# Fitting a nanobody to a charged helical surface

How does a binder grip a surface where greasy side chains lie among charges and exposed backbone? Covering hydrocarbon is generally favorable, but each polar group that loses its water needs a new partner. That was the problem posed by a patch of helices and loops on the ATP-dependent DNA helicase Hel308-like domain-containing protein from Candidatus Poseidoniales. All structures and all changes in binding described here were computed, and none was checked by measurement.

The target sequence: MGLRKATEIIAGLDDETTLSPYSILHLIATVPDFMVLWPRKPEEKLLMTKRLAHEGHELVTRDLLMASNLDLDPLVHTKSALTMEDWIEELSHRGIEQKLGVAPGDLRVRIDLADWLLYASKEITRHEEGDDALLQQPRKQLIEMLDELRLRIINGCRPDLLELVSIRGVGRVRARHMAKYGVRTVDDVLELTEKDQQRLADEWGWSRQLVDGIMEKAGKVRRALRRR

The starting nanobody: QVQLQESGGGLVQAGGSLRLSCAASGNISSIRGVGWYRQAPGKEREFVASIFSDGTTNYADSVKGRFTISRDNAKNTVYLQMNSLKPEDTAVYYCAVWPRSRGEPFLEPKYWGQGTQVTVSS

Predicted structure:
């Protein structure tokens, strides 16, 4: 099934259907261009079978498979979606490899593919060709979900870290550590005192060059946000 | 100018539960976040949990799934529900507040409670 058809299925859902990051990633994983992750061990298959049973009101993979006329094993798409869900829920590379048997390199390939497919899906959604006016608000909501999900897949984090991870040098681990102390925005970073910055160096093990670079890059990010 | 009053500590058997309370008064609008720290004899004070004004919660790995931090805004009180307690949880527990003021350190709590003893017997 092509990306256009998958995007149309998502865009055709009414406001009462709950779209989730998982359901969108599951659909992305069904697109032929996506390099699916094959389940190998019995414990993986059990985990995936349990997830399929609990899809509820989310986008249902069964309906998608029937619409595509493809004889696909739904466990394959479920593994891919679960892997990407764990990534955006901040599971470590080691945790993902232990839980799902996915090595960091294989994960990276899927992250890059998902990012590209989500971008393409957003652009398909943006094109209006005499569409029903009742669909304009759901399409805006979908575009916002896709934009946010792209940032989450690129950075491997929950939504609350998205501003922090925009700072070069601040990845998911550093951002989560800062968030534990309520440092959640670029403004919060720029308000760190010299005493705070020294504590990052002395107690958190961040090099002084790293700390100085983060402060500089935070300034650039804030200027970009204010121009918006 | 924030005052903290802690309560709820005590002696409990392993596997038991306790709820700690931290009632805040004074300049409450200046509070950015409230946290719990603990210090066992001979050890450094360690972070346990925090809750910030936007509702964000954080937990040390050692207490995830067992402890829950929550806030009652009507009472200006933060709670730490501690379940499945272990002897390793034995410590003095401190409530601490991060202020909202510019120019003050962000990574250090400014106001601290006097602490409440939690003892978990084997």
């Amino acid at each position: 099934m092509g990306l256009r058809k998958a995007t149309e299925i998502i865009a055709g859902l009414d406001d009462e259907t709950t779209l989730s990051p998982y359901s969108i990633l599951h659909l992305i994983a069904t697109v032929p261009d996506f390099m699916v992750l094959w389940p190998r061990k019995p414990e993986e298959k059990l985990l995936m079978t349990k997830r399929l049973a609990h899809e509820g009101h989310e986008l249902v993979t069964r309906d998608l498979l029937m619409a595509s006329n493809l004889d696909l094993d739904p466990l394959v798409h479920t593994k891919s979606a679960l892997t990407m869900e764990d990534w955006i829920e901040e599971l470590s590379h080691r945790g993902i490899e232990q839980k799902l048997g996915v090595a960091p390199g294989d994960l990276r390939v899927r992250i890059d593919l998902a990012d590209w497919l989500l971008y393409a899906s957003k652009e398909i959604t943006r094109h209006e060709e005499g569409d029903d006016a009742l669909l304009q608000q759901p399409r805006k909501q979908l575009i916002e979900m896709l934009d946010e999900l792209r940032l989450r897949i690129i950075n491997g984090c929950r939504p609350d870290l998205l501003e922090l991870v925009s700072i070069r040098g601040v990845g998911r681990v550093r951002a989560r550590h800062m968030a534990k102390y309520g440092v959640r925005t670029v403004d919060d970073v720029l308000e760190l005192t010299e005493k705070d910055q020294q504590r990052l160096a002395d107690e958190w093990g961040w090099s002084r060059q790293l700390v100085d670079g983060i402060m500089e890059k935070a300034g650039k990010v804030r200027r970009a946000l204010r121009r918006r | 100018q924030v005052q903290l009053q802690e309560s709820g500590g005590g002696l409990v058997q392993a596997g038991g539960s306790l709820r700690l309370s931290c009632a805040a008064s004074g300049n409450i609008s200046s509070i950015r976040g409230v946290g719990w720290y603990r210090q066992a004899p001979g050890k450094e004070r360690e972070f346990v949990a925090s809750i910030f004004s936007d509702g964000t919660t954080n937990y040390a790995d050692s207490v995830k799934g067992r402890f829950t931090i929550s806030r009652d805004n009507a009472k200006n009180t933060v709670y730490l529900q501690m379940n499945s307690l272990k002897p390793e949880d034995t410590a003095v527990y401190y409530c601490a507040v991060w202020p909202r003021s510019r120019g003050e350190p962000f990574l250090e709590p400014k106001y601290w409670g006097q602490g409440t003893q939690v003892t978990v017997s084997s």

Numbering is sequential along each chain, with no antibody scheme, so every residue numbered above 122 belongs to the target.

In the starting model, the nanobody's CDR2 lay against target residues A179 to R184, while CDR3 reached toward L192, D196, L200 and W204. Each design was made from the current lead, the best sequence so far, and compared with it.

## The CDR2 and CDR3 contacts

The first design, N58→R + F106→Y, was predicted to bind worse. In CDR2, N58 had hydrogen-bonded to the backbone of target A179, while F106 in CDR3 had rested against V183, D188 and L192. The variant could not be placed reliably. An arginine near target K180 or a poorly satisfied tyrosine hydroxyl might have been responsible, but the pair could not be separated.

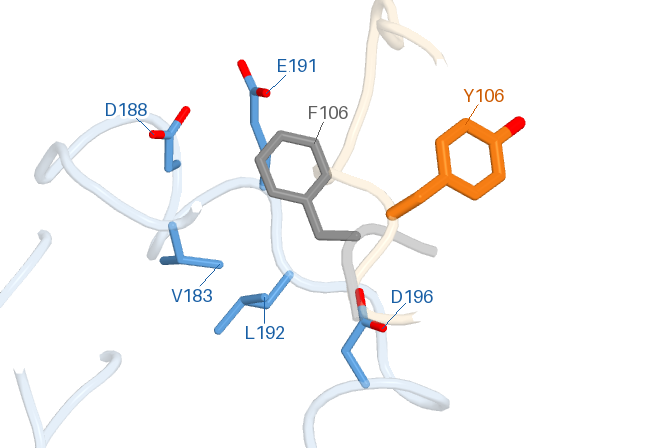
F106→Y overlaid on the earlier pose, with the old side chain gray, the new one orange, and target residues including V183, D188 and L192 blue. The close-ups each come from a single predicted structure, whose polar contacts are dashed; the description keeps to bonds found in a majority of the models.

With T56→L + L107→D, computed binding went down. The binder's T56 had hydrogen-bonded to target R184, and L107 had nestled among L192, D196, L200 and W204. No dependable pose emerged. Leucine lacks threonine's hydroxyl, and aspartate would bring a charge into largely greasy surroundings beside another acid, so either could have hurt.

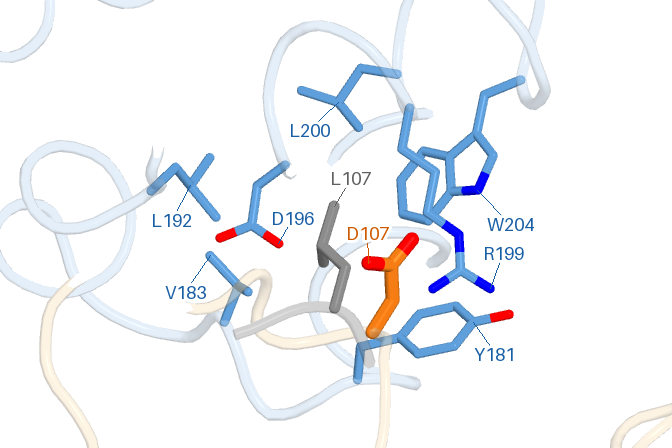
L107→D superimposed on the earlier pose, near target L192, D196, L200 and W204.

P105→K, in CDR3, was predicted to be damaging. The proline had only grazed target T193, K195 and D196, and the lysine variant had no clear placement, so contacts explained little. Perhaps proline's rigid ring had helped to shape the loop.

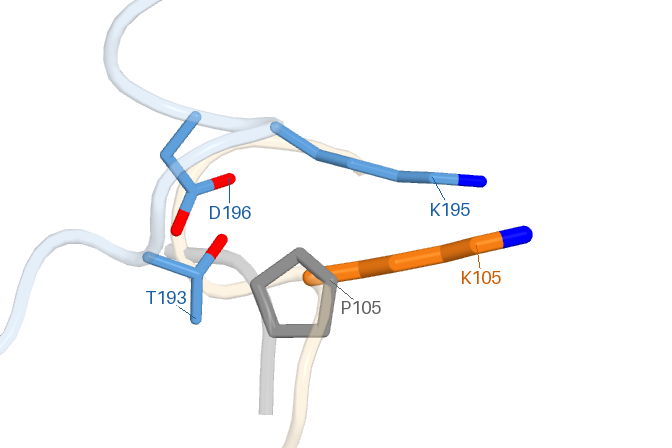
P105→K beside target T193, K195 and D196.

Next came T56→S + W98→F, and the modelled interface improved. Serine still lay against target R184, though without threonine's hydrogen bond, and the smaller ring in CDR3 still met target Y181. The binder's R32 also lost its hydrogen bond to the G182 backbone. These contacts did not account for the gain, and neither substitution could be credited alone. Both were carried forward in the current lead.

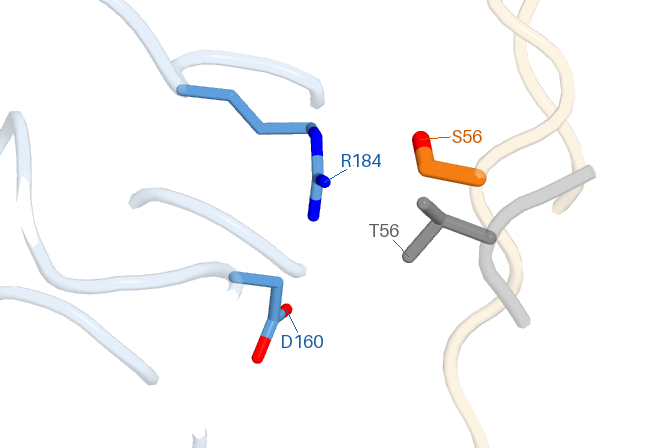
T56→S with target D160 and R184.

N58→V + E104→S was predicted to bind far worse. The binder's N58 had bonded to the backbone of target A179 and leaned on K180, whereas E104 had merely brushed T193. The variant found no convincing pose. Valine's side chain cannot form a hydrogen bond, which made it the likelier cause, although removing a charge from CDR3 may also have mattered.

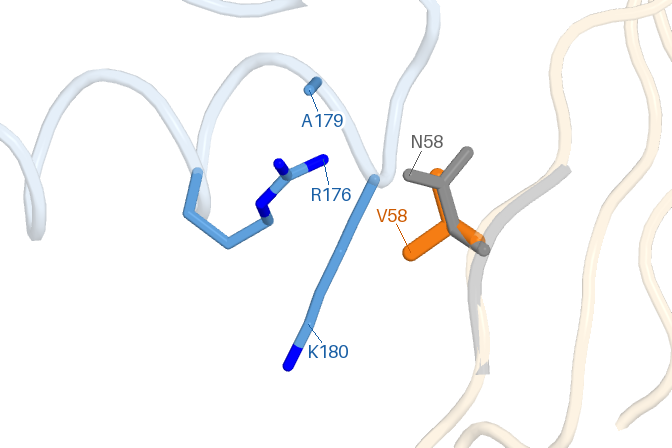
N58→V laid over the earlier pose, near target R176, A179 and K180.

## CDR3 and its neighboring loops

When L107→V was tried alone, the modelled interface deteriorated. Valine kept contact with target Y181 and D196 and lay against R199, but it no longer reached L192, L200 or W204. The backbone hydrogen bond to R199 disappeared, as did the contact between binder P105 and target K195. Being hydrophobic was apparently not enough here without leucine's extra length.

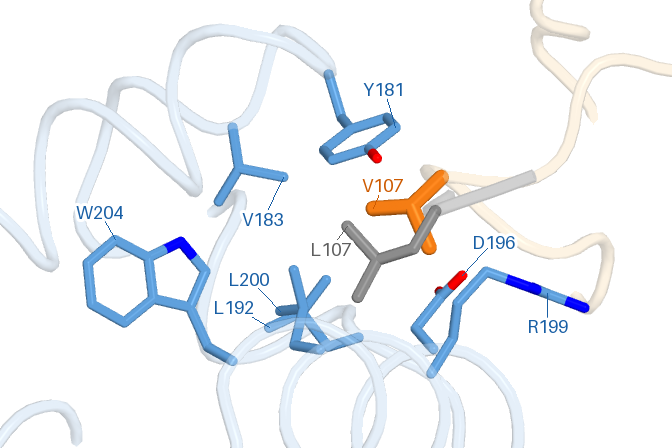
L107→V among target Y181, L192, D196, R199, L200 and W204.

S50→D + F106→S sent computed binding sharply down. In CDR2, S50 had hydrogen-bonded to the backbone of target K180, and the F106 ring had covered V183, D188, E191 and L192. With no trustworthy pose, two explanations remained open. A charged aspartate cannot donate a hydrogen bond as serine can, and serine at 106 would leave most of the ring's patch uncovered.

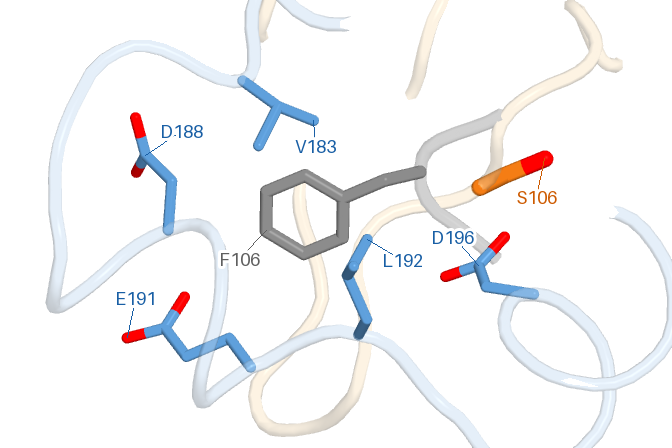
F106→S overlaid on the earlier pose, with target V183, D188, E191 and L192.

The design carrying G103→T was predicted to bind worse. This CDR3 glycine had scarcely met target T193. Threonine made no lasting contact with the target, and nearby F106 lost touch with target E191. Glycine allows backbone angles that a branched residue resists, so the cost may have come through loop shape.

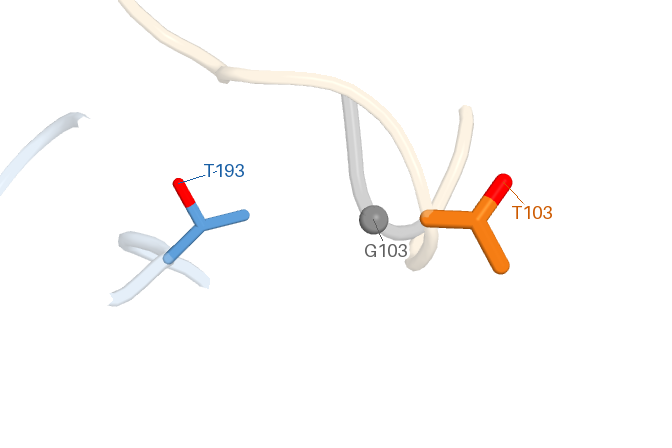
G103→T next to target T193.

F52→E + F106→T was predicted to be severely damaging. The binder's F52 had lain across target K180, Y181 and G182, so this design removed an aromatic contact from CDR2 as well as from CDR3. It could not be positioned with confidence. Polar side chains were probably poor replacements for broad, flat rings, though the share of each was unknown.

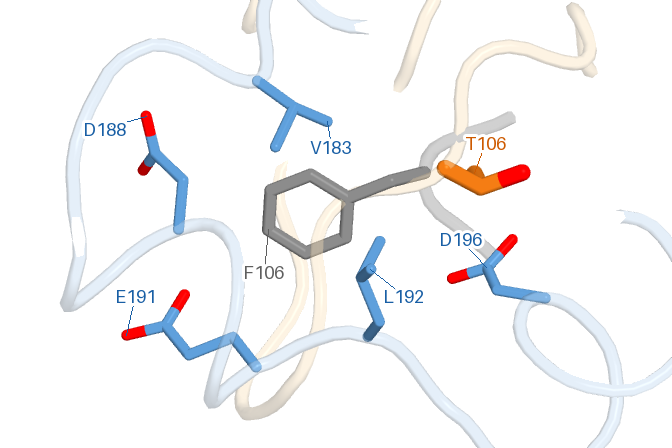
F106→T superimposed on the earlier pose, near target V183, D188, E191 and L192.

With D54→E + G103→F, the modelled interface deteriorated greatly. In CDR2, D54 had formed a salt bridge with target R184, while G103 had sat at the fringe near T193. No reliable pose was found. Glutamate preserves the charge, so suspicion fell more on the bulky ring replacing glycine, but this pair alone could not settle it.

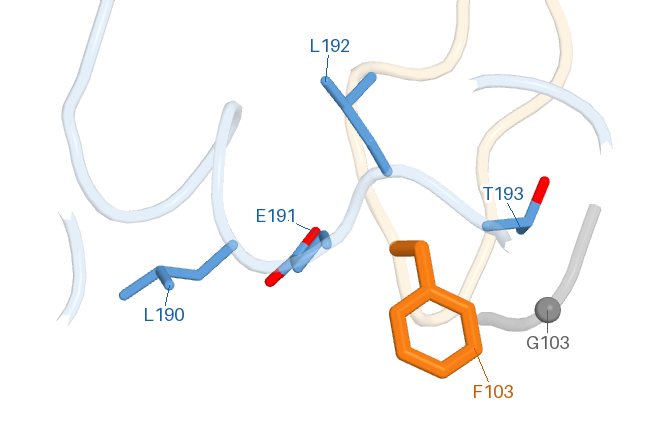
G103→F laid over the earlier pose, beside target L190, E191, L192 and T193.

L107→R was predicted to bind much worse. Leucine had occupied the space bordered by target Y181, L192, L200 and W204, and the arginine variant had no settled placement. Arginine has ample length, but its charge was presumably costly to bury there, particularly close to target R199.

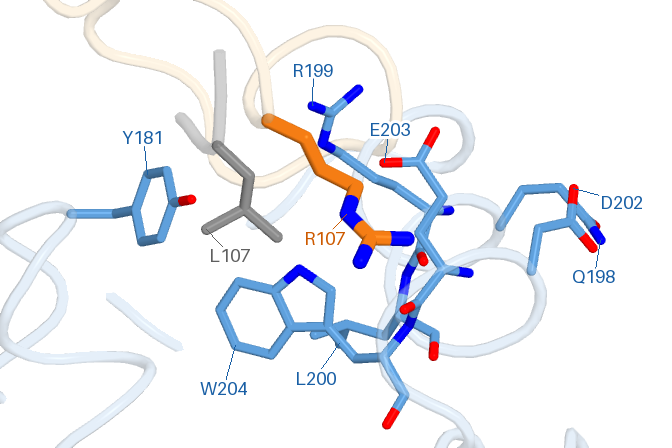
L107→R overlaid on the earlier pose, with target Y181, R199, L200 and W204.

## The CDR1 contact and the CDR2 edge

After R32→L, in CDR1, computed binding went down steeply. In the current lead, this arginine had hydrogen-bonded to the backbone of target Y181. The variant gave no credible pose, but leucine's shorter, nonpolar side chain could not make such a bond, which suggested that polar reach mattered here.

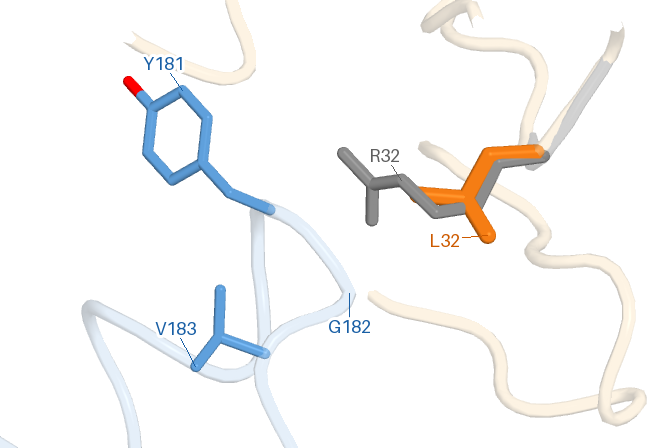
R32→L superimposed on the earlier pose, near target Y181, G182 and V183.

S56→Y was predicted to be advantageous. Serine had touched only target R184. Tyrosine kept that contact, extended over D160 and A179, and hydrogen-bonded to D160 and R176. A ring tipped with a hydroxyl seemed well suited to covering surface while offering charged groups a partner.

CDR3 adjusted too: F106 lost contact with target V183 and D188, and E108 gave up a salt bridge with K195 while settling against R199. This design became the current lead.

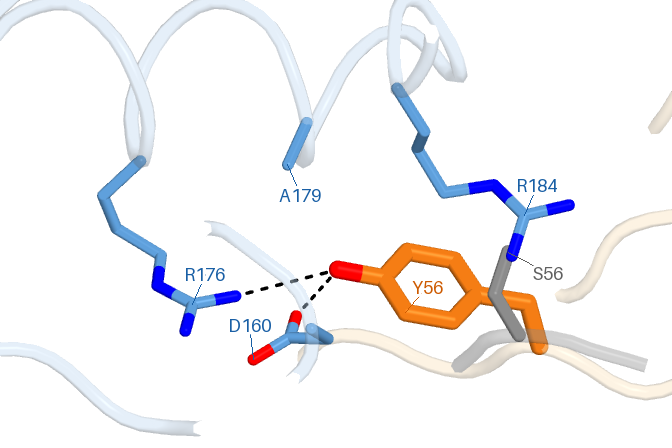
S56→Y with target D160, R176, A179 and R184.

## The hydrophobic patch and its polar border

L107→V was then tried on this new background, and it was predicted to bind far worse. Leucine had contacted target Y181, D196, L200 and W204, and this time the valine variant could not be placed with any certainty. Its shorter reach was again a plausible cause, perhaps harder to absorb now that neighboring F106 covered less of the target.

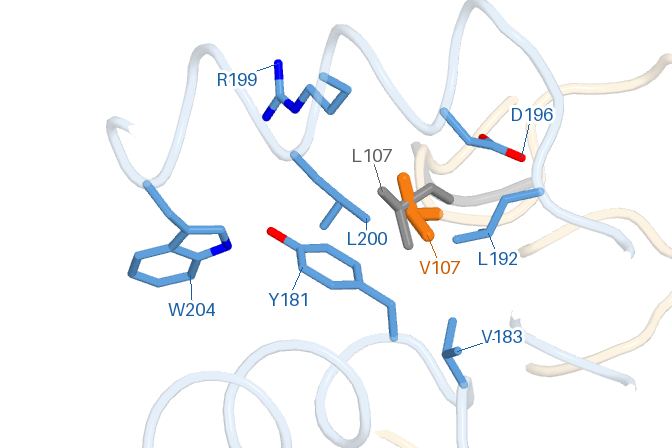
L107→V near target Y181, L192, D196, L200 and W204.

With N58→Q, the modelled interface deteriorated. Glutamine still leaned on target K180 but lost the hydrogen bond to the A179 backbone, and binder S50 lost its own bond to the K180 backbone. The amide was the same, only one carbon farther out. Because backbone partners have little freedom to move, that probably spoiled the geometry.

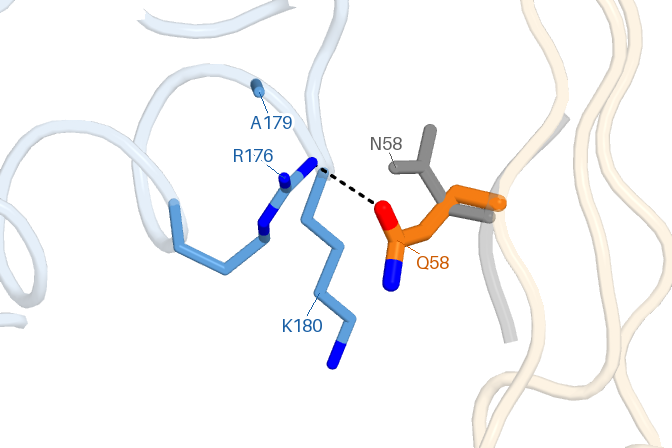
N58→Q beside target R176, A179 and K180.

For F106→W, computed binding went up. Phenylalanine had been resting on target E191 and L192. Tryptophan kept these contacts and the backbone hydrogen bond to D196, recovered V183 and D188, and added G182. The binder's E108 also regained its salt bridge with K195. The larger ring system appeared to span a patch that phenylalanine only partly covered, and the substitution joined the current lead.

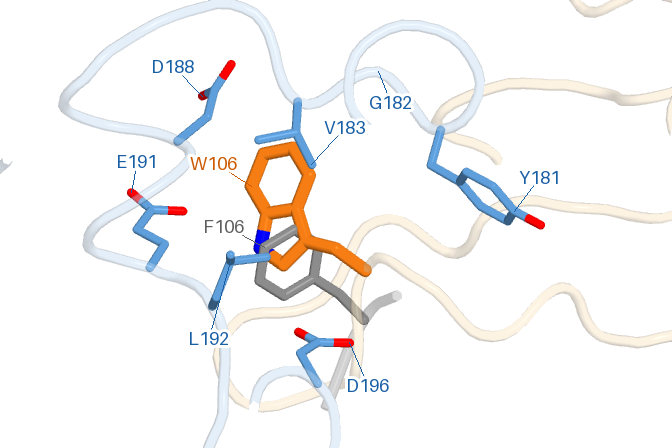
F106→W among target G182, V183, D188, E191 and L192.

D54→E on its own was predicted to be tolerated, with binding about unchanged. Glutamate maintained the salt bridge with target R184, although binder P109 lost contact with target Y181. A flexible arginine could presumably accommodate either acid. This also pointed toward G103→F as the trouble in the earlier pair, though the background had differed. The current lead kept its aspartate.

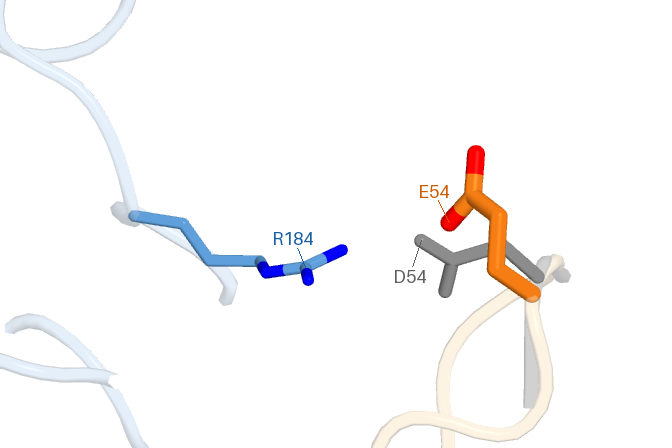
D54→E with target R184.

## The interface as a whole

The best design overall differed from the start by T56→Y + W98→F + F106→W. It was predicted to bind far better than the starting nanobody, with moderate confidence in the modelled interface.

Its sequence: QVQLQESGGGLVQAGGSLRLSCAASGNISSIRGVGWYRQAPGKEREFVASIFSDGYTNYADSVKGRFTISRDNAKNTVYLQMNSLKPEDTAVYYCAVFPRSRGEPWLEPKYWGQGTQVTVSS

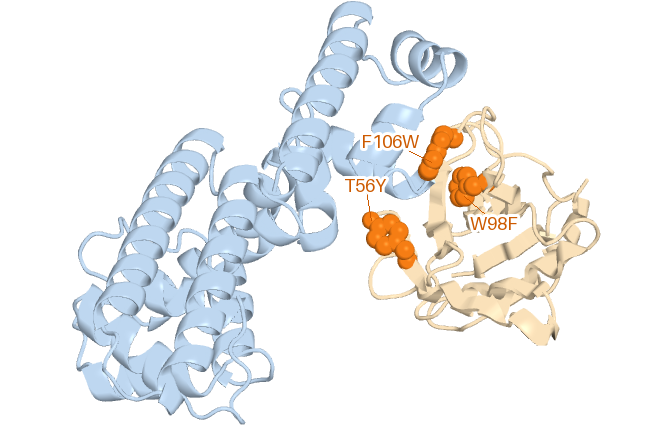
The whole final complex, with the target pale blue, the binder pale orange, and side chains that differ from the start as orange spheres.

Its framework also approached the target. F47 lay against target K180, and K64 sat near the like charge of R158, a possible repulsion that no design examined.

So what did this target want from a binder? In CDR3, the predictions favored a broad aromatic at 106, with tryptophan the best of those tried, and a leucine at 107 to reach target L200 and W204. Around them, they favored keeping G103 and P105, possibly for loop shape. The best model also had F98 against target Y181 and E108 paired with K195.

Along target residues A179 to R184, the predictions favored R32 and N58 as partners for exposed backbone, a tyrosine at 56 reaching D160 and R176, and either acid at 54. S50 and F52 also belonged to this contact, although they were only changed alongside other substitutions.

The predictions argued against shortening or charging the side chain at 107, adding bulk at 103, lengthening the amide at 58, or making 32 nonpolar. Paired designs also cast doubt on small polar residues at 106. The modelled interface did best when larger aromatic rings extended its coverage and the hydrogen bonds to the target's backbone stayed within reach.